A glycine, with no side chain to shield its backbone, sits in a loop at the binding site of the target, a DsrE family protein from Bacillales. Around it lie helices bearing glutamates, lysines and nonpolar side chains. The binder is a helical miniprotein of 69 residues. All structures and outcomes described here are computed, and none comes from an assay.

Target sequence: MVADKFLIVIQANQQDVGKAVHGLLYGQELYEAGCEVEIVFDGLGTQWPDEFGKPEHPFHALFKQVMKSGIIKGGCQACSGFFEVAEQIENAGIPLIGNEGSGGHIPFGQYVKDGFLPIVL

Starting binder sequence: VSPEERQYENAARSLRRNLRIMRATRPGEKRWKTARYWAEEFIEDLRGMPDNPRAARVVREAERALARI

The two are predicted to dock like this:
Amino acid sequence: MVADKFLIVIQANQQDVGKAVHGLLYGQELYEAGCEVEIVFDGLGTQWPDEFGKPEHPFHALFKQVMKSGIIKGGCQACSGFFEVAEQIENAGIPLIGNEGSGGHIPFGQYVKDGFLPIVL
Amino acid sequence: VSPEERQYENAARSLRRNLRIMRATRPGEKRWKTARYWAEEFIEDLRGMPDNPRAARVVREAERALARI
């Protein structure tokens, strides 16, 4: 069986820019290979849209490129509220997503039931 | 909803959100500058949709709004 649907969950904190950047790079590569891809920012990773959204950030251009592919599908609603980055995520055009039954967190189990292979960075 | 329609809806919604922030803040503030940057980025995304007449209308309205802010 060959997986063709991927959920990339970026949880890396701001001290590990390499993991966050590679979440974007892997997502884009899988998308260009013809896979269905959804990238979400979760946990401490919800801080990345604000950081990458700064025009002076070294990976700002990569962030915009991946956003234009349409594969960045959301940020965790509960986590973005807790870390006070909800406005910044939405400013970048990234929706806040949350499962009401799990207190506003990403619907991880539903993604798996829908056939997505999760990759957590 | 098609990928193209979803892309249009996201860009249009995000543009309106950022314009709203600009109107609720003052030029020179960090929130105003950030919102202006994203508004201009989403205008460019909408300009990249030449086959969507709604996108062209949204761009014209947004450009007029930006000229007054």

The binder meets the target with its first two helices, and its Trp38 lies against the target's Gly53, Phe63, Met67, Asn91 and Ala92. Each design is made from the current lead, initially the starting binder, and compared with it. Mutations are always in the binder.

The first design changes arginine 17 to serine in helix 1 and glutamate 41 to lysine in helix 2. These form salt bridges with the target's Glu90 and Lys64, respectively. Predicted affinity is much lower, and no reliable binding mode emerges. Both bridges are given up, and Lys41 may also repel Lys64.

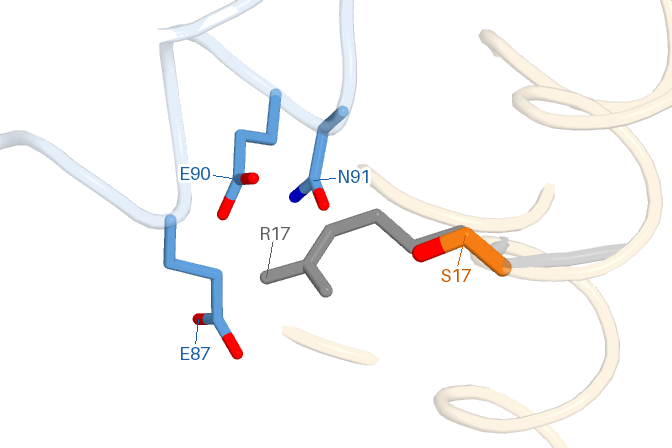
Arginine 17 to serine, overlaid on the earlier pose near Glu87, Glu90 and Asn91, with the old side chain gray, the new orange and target residues blue. In every panel, a dashed line is a polar contact in that particular model; the text follows the consensus of the predictions, so the two can differ.

Next, isoleucine 21 to histidine in helix 1 accompanies tryptophan 38 to glutamate in helix 2. The isoleucine rests on the target's Glu87, and the tryptophan covers the patch around Phe63. The pair is predicted to be very harmful, leaving the pose uncertain. A charge on that largely nonpolar patch is a plausible cause, though the histidine may contribute.

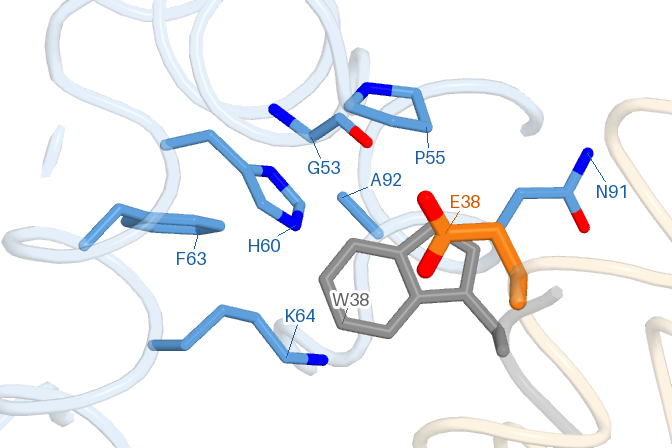
Tryptophan 38 to glutamate, among the target's Gly53, Pro55, His60, Phe63, Lys64, Asn91 and Ala92.

Another design combines asparagine 10 to leucine, asparagine 18 to glutamate and glutamate 41 to tryptophan. The helix 1 asparagines hydrogen-bond to the target backbone at Gly93 and Asn91, while Glu41 pairs with Lys64. Together the mutations are predicted to impair binding severely. No dependable pose results, perhaps because three polar links are disturbed at once.

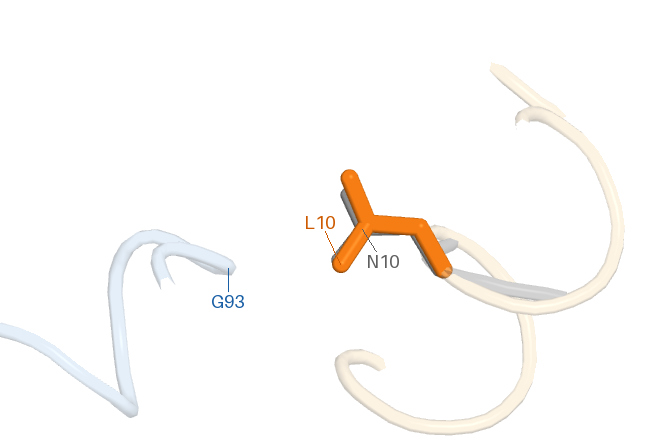
Asparagine 10 to leucine, overlaid on the earlier pose beside the target's Gly93.

Serine 14 to glutamate is tried with arginine 31 to methionine. The serine, in helix 1, grazes the target's Glu90 and Gly93; the arginine, in helix 2, forms a salt bridge with Glu87. Predicted affinity is lower and the placement unclear. The pair probably suits this acidic region poorly, adding a negative charge and removing a positive one.

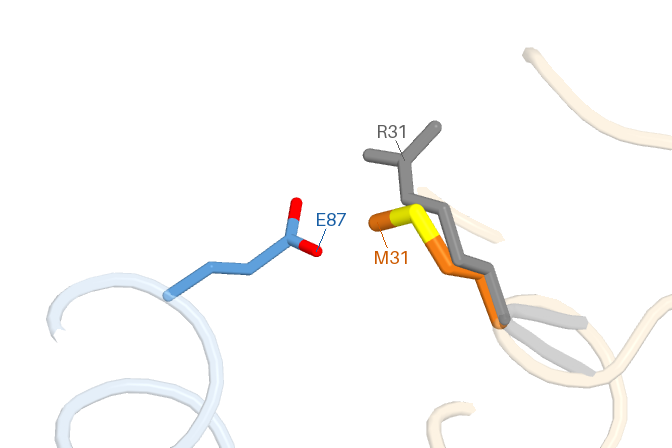
Arginine 31 to methionine, overlaid on the earlier pose beside the target's Glu87.

Arginine 6 to methionine alters a helix 1 residue lying near a like charge, the target's Lys73. It is predicted to be strongly harmful, with no trustworthy pose. The starting contacts do not explain this, since relieving repulsion would ordinarily help.

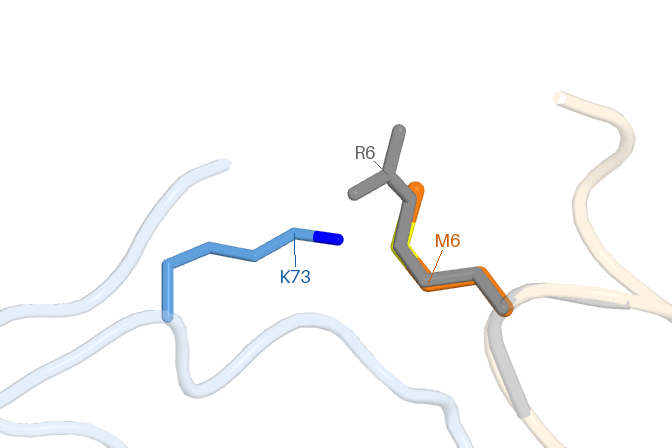
Arginine 6 to methionine, overlaid on the earlier pose near the target's Lys73.

The next design carries isoleucine 21 to methionine, arginine 31 to histidine and glutamate 41 to tyrosine. The first two old residues contact the target's Glu87, and the third Lys64. The set is predicted to impair binding and cannot be placed with confidence. Losing two salt bridges is a likely reason.

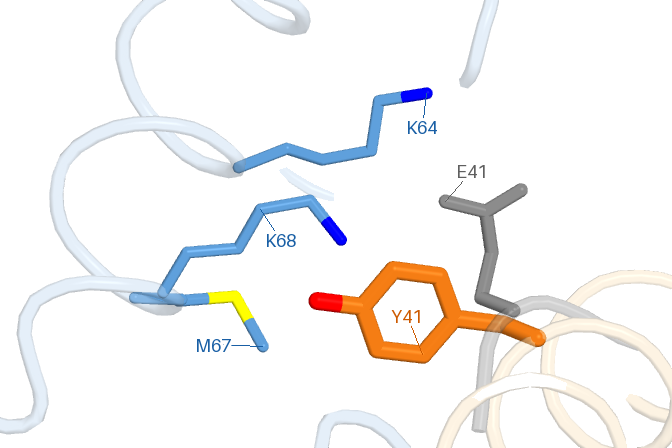
Glutamate 41 to tyrosine, near the target's Lys64, Met67 and Lys68.

Arginine 17 to isoleucine, isoleucine 21 to valine and alanine 39 to valine come together. Arg17 pairs with the target's Glu90, Ile21 touches Glu87, and Ala39, in helix 2, has no stable partner. Predicted affinity is higher, and this becomes the current lead. Ile17 leans on Glu90 without a salt bridge, Val21 only brushes Glu87, and Val39 stays clear of the target. The binder's Pro3 and Asp45 gain contacts with Tyr31 and Lys68, suggesting better overall seating, though no single mutation can be credited.

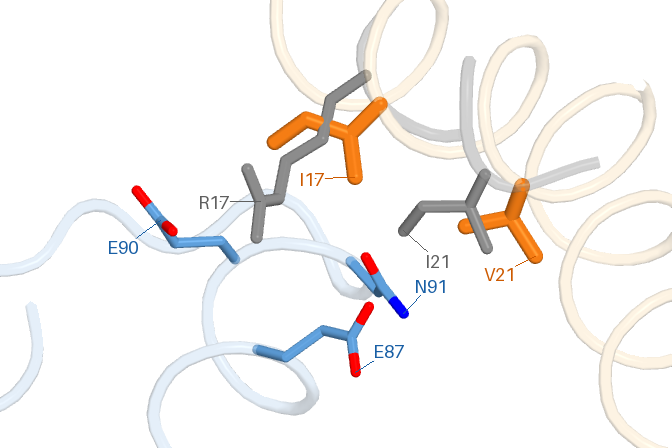
Arginine 17 to isoleucine and isoleucine 21 to valine, by the target's Glu87, Glu90 and Asn91.

Arginine 13 to glutamate in helix 1 is paired with phenylalanine 42 to methionine in helix 2. The arginine hydrogen-bonds to the target's Gly93 backbone and lies on Pro95, while the ring covers Ala92 and Gly93. The combination is predicted to be harmful. Glu13 has no lasting contact and Met42 scarcely reaches Lys64, so the hold on the glycine loop probably loosens.

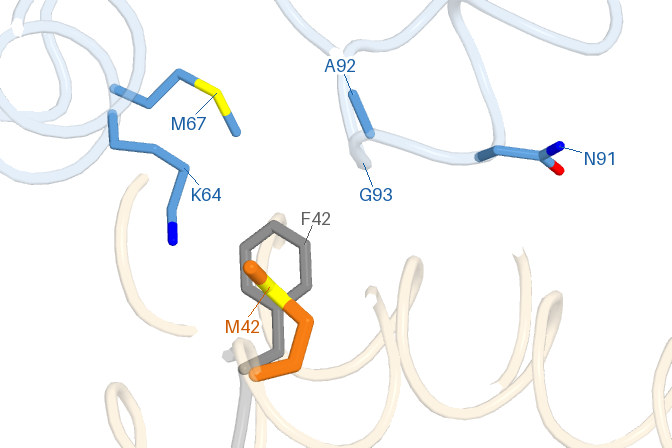
Phenylalanine 42 to methionine, with the target's Lys64, Met67, Asn91, Ala92 and Gly93.

Phenylalanine 42 to isoleucine replaces the same ring on Ala92 and Gly93, this time alone. Predicted affinity falls. Ile42 keeps no regular contact with the target, apparently lacking the reach needed in this pose.

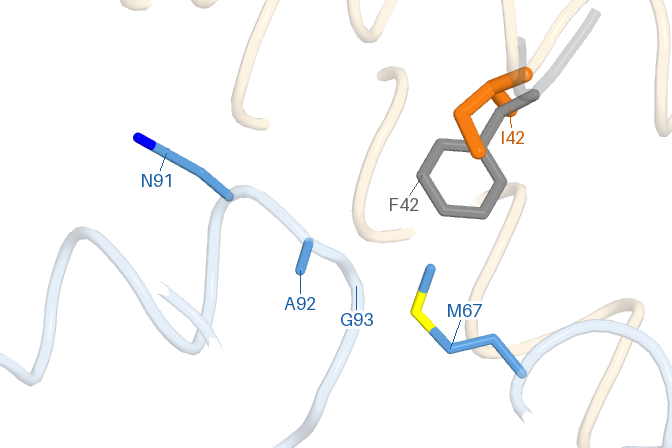
Phenylalanine 42 to isoleucine, with the target's Met67, Asn91, Ala92 and Gly93.

Serine 14 to methionine replaces a residue that now hydrogen-bonds to the target's Asn91 backbone. This is predicted to impair binding greatly. Met14 settles against Met67 and Gly93, and the binder shifts, with its Arg6 losing bonds to the target's Glu38 and Gly70. The position may have too little room for a long side chain.

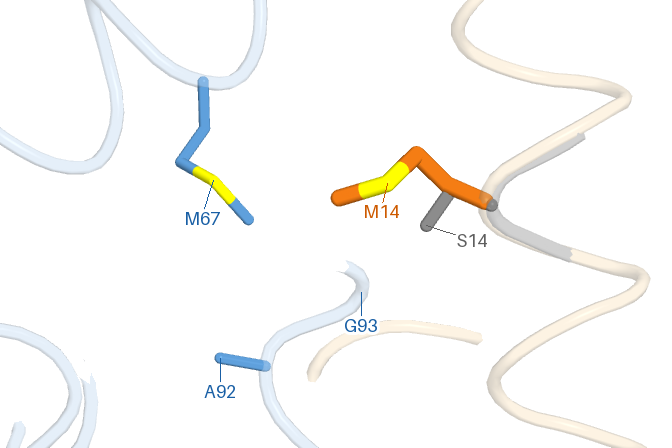
Serine 14 to methionine, with the old binder overlaid on the new pose near the target's Met67, Ala92 and Gly93.

Arginine 13 to phenylalanine and arginine 31 to lysine affect the contacts with the target's Gly93 and Pro95, and with Glu87, respectively. Predicted affinity drops sharply. Phe13 rests on Glu90 instead, and Lys31 hardly meets Glu87. The ring cannot donate a hydrogen bond, and lysine may be too short for the salt bridge.

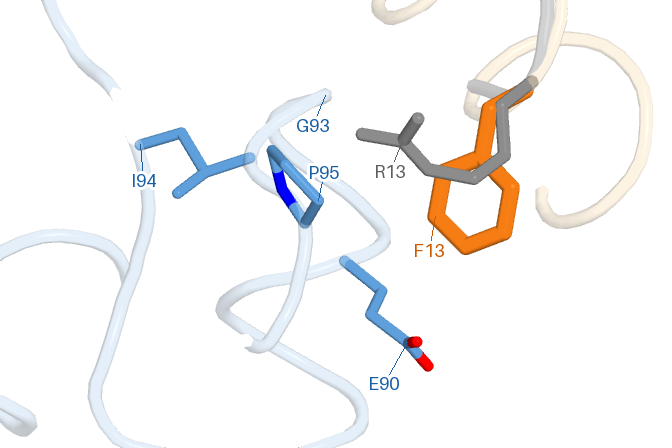
Arginine 13 to phenylalanine, near the target's Glu90, Gly93, Ile94 and Pro95.

Asparagine 18 to leucine replaces a side chain that touches the target's Asn91 and hydrogen-bonds to its backbone. The mutation is predicted to be helpful and is carried forward. Leu18 lies against Ala92 and Gly93, where a nonpolar group presumably fits well. The pose shifts: the binder's Arg6 leaves Glu38 and Lys73 for Tyr31, Gln7 reaches Ser69, and Asn10 bonds to the Met67 backbone.

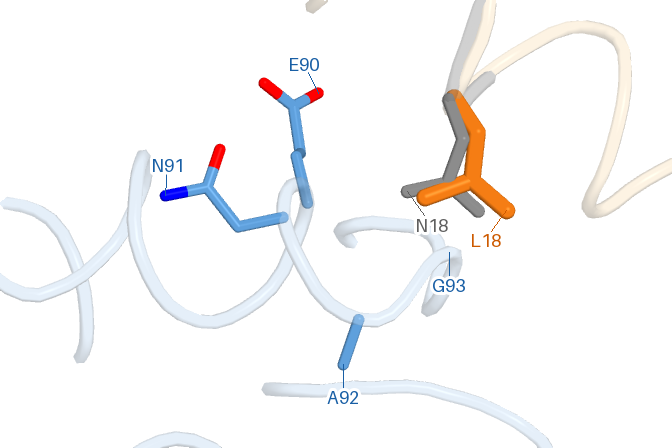
Asparagine 18 to leucine, with the old binder overlaid on the new pose near the target's Glu90, Asn91, Ala92 and Gly93.

Asparagine 10 to serine shortens the residue that bonds to Met67 and touches the target's Gly70. It is predicted to be harmless but brings no gain, and is not kept. Ser10 retains only the Gly70 contact, and the binder's Phe42 and Asp45 let go of Lys68. A new hydrogen bond from Arg13 to the target's Ile72 backbone may compensate.

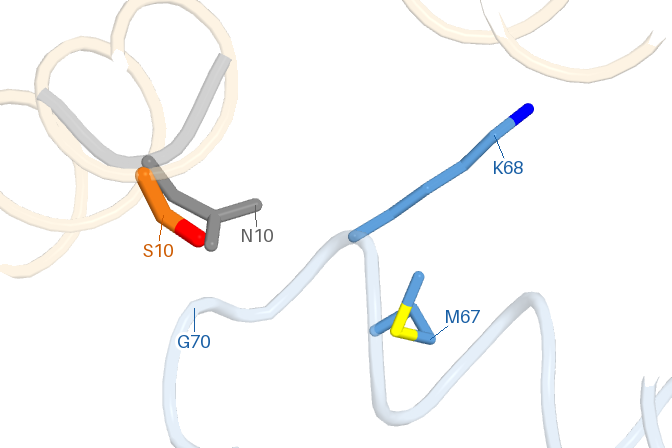
Asparagine 10 to serine, beside the target's Met67, Lys68 and Gly70.

In helix 2, tryptophan 32 to phenylalanine joins phenylalanine 42 to asparagine. Trp32 has no consistent target contact, and Phe42, since the shift, lies on Met67 and Lys68. The pair is predicted to improve binding and gives the new current lead. Neither new residue holds the target, and the binder's Tyr37 and Glu41 lose some lysine contacts, so the interface does not explain the gain.

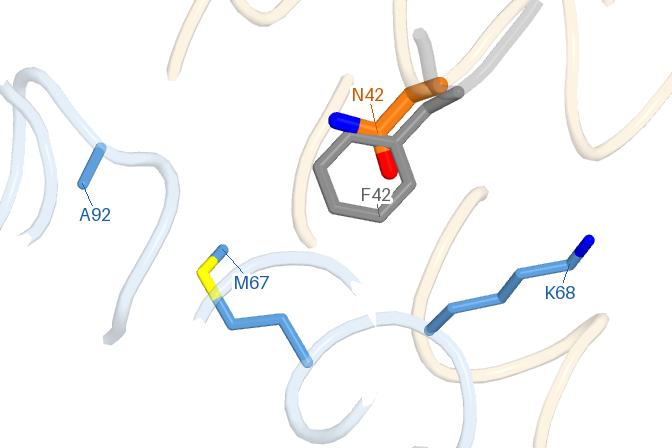
Phenylalanine 42 to asparagine, near the target's Met67, Lys68 and Ala92.

Glutamine 7 to tryptophan changes a helix 1 residue resting on the target's Ser69. Predicted affinity is far lower. Trp7 contacts Lys68 instead, and its bulk may fit poorly at this helix end.

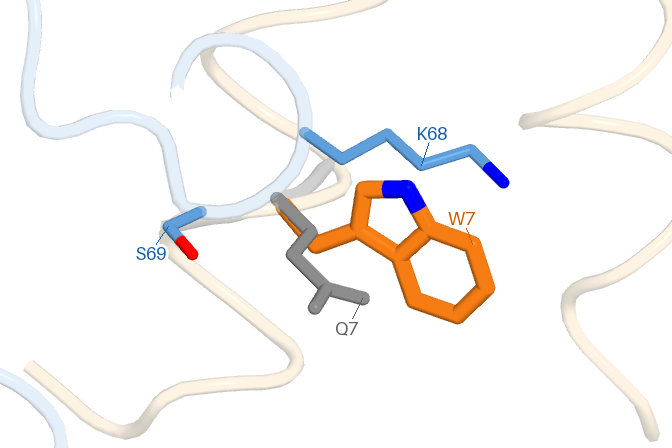
Glutamine 7 to tryptophan, beside the target's Lys68 and Ser69.

Glutamate 9 to glutamine in helix 1 and arginine 68 to serine in helix 3 alter residues with no sustained target contact. Predicted affinity is essentially unchanged, and the current lead stands. The replacements also stay off the target, which probably accounts for the tolerance.

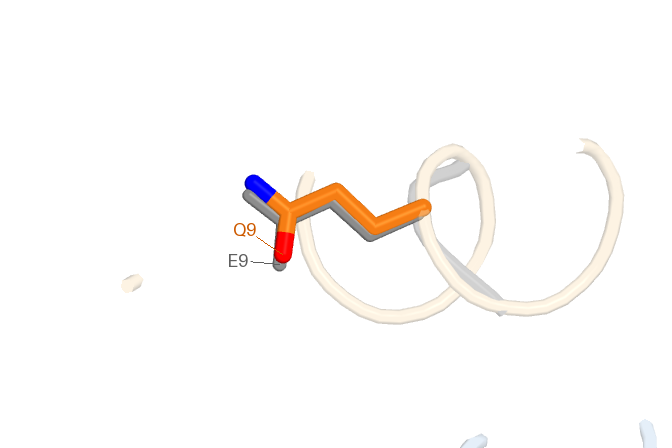
Glutamate 9 to glutamine, with no target residue close enough to draw.

The best design overall thus carries Ile17, Leu18, Val21, Phe32, Val39 and Asn42. Its predicted affinity is far higher than that of the starting binder, and its interface is modelled with confidence.

Final binder sequence: VSPEERQYENAARSLRILLRVMRATRPGEKRFKTARYWVEENIEDLRGMPDNPRAARVVREAERALARI

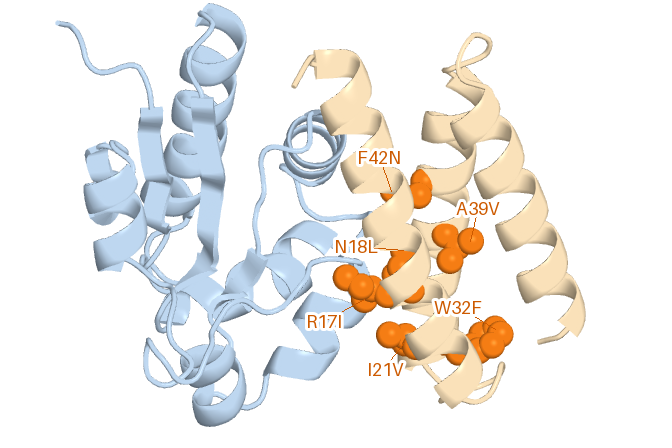
The final complex, with the target pale blue, the binder pale orange and side chains that differ from the start as orange spheres.

Against this target, the predictions favor nonpolar cover for the stretch from Glu90 to Pro95, supplied by the binder's Leu18 together with Ile17 and Val21. Beside these, a small serine at 14 bonds to the Gly93 backbone and Arg13 lies on Pro95. On helix 2, Trp38 covers the patch around the target's Phe63 and Met67, and Tyr37 meets Pro55 and His60. Complementary charges flank this core, with the binder's Arg20, Arg31 and Glu41 facing Glu90, Glu87 and Lys64, although the support for individual residues here comes from contacts and combined mutations. Arginine is preferred to methionine at 6, position 10 accepts asparagine or serine, and the ring at 42 seems dispensable once Leu18 and Phe32 are present. The predictions disfavor bulk at 7 and 14 and, less certainly, acidic side chains at 13, 14, 18 and 38.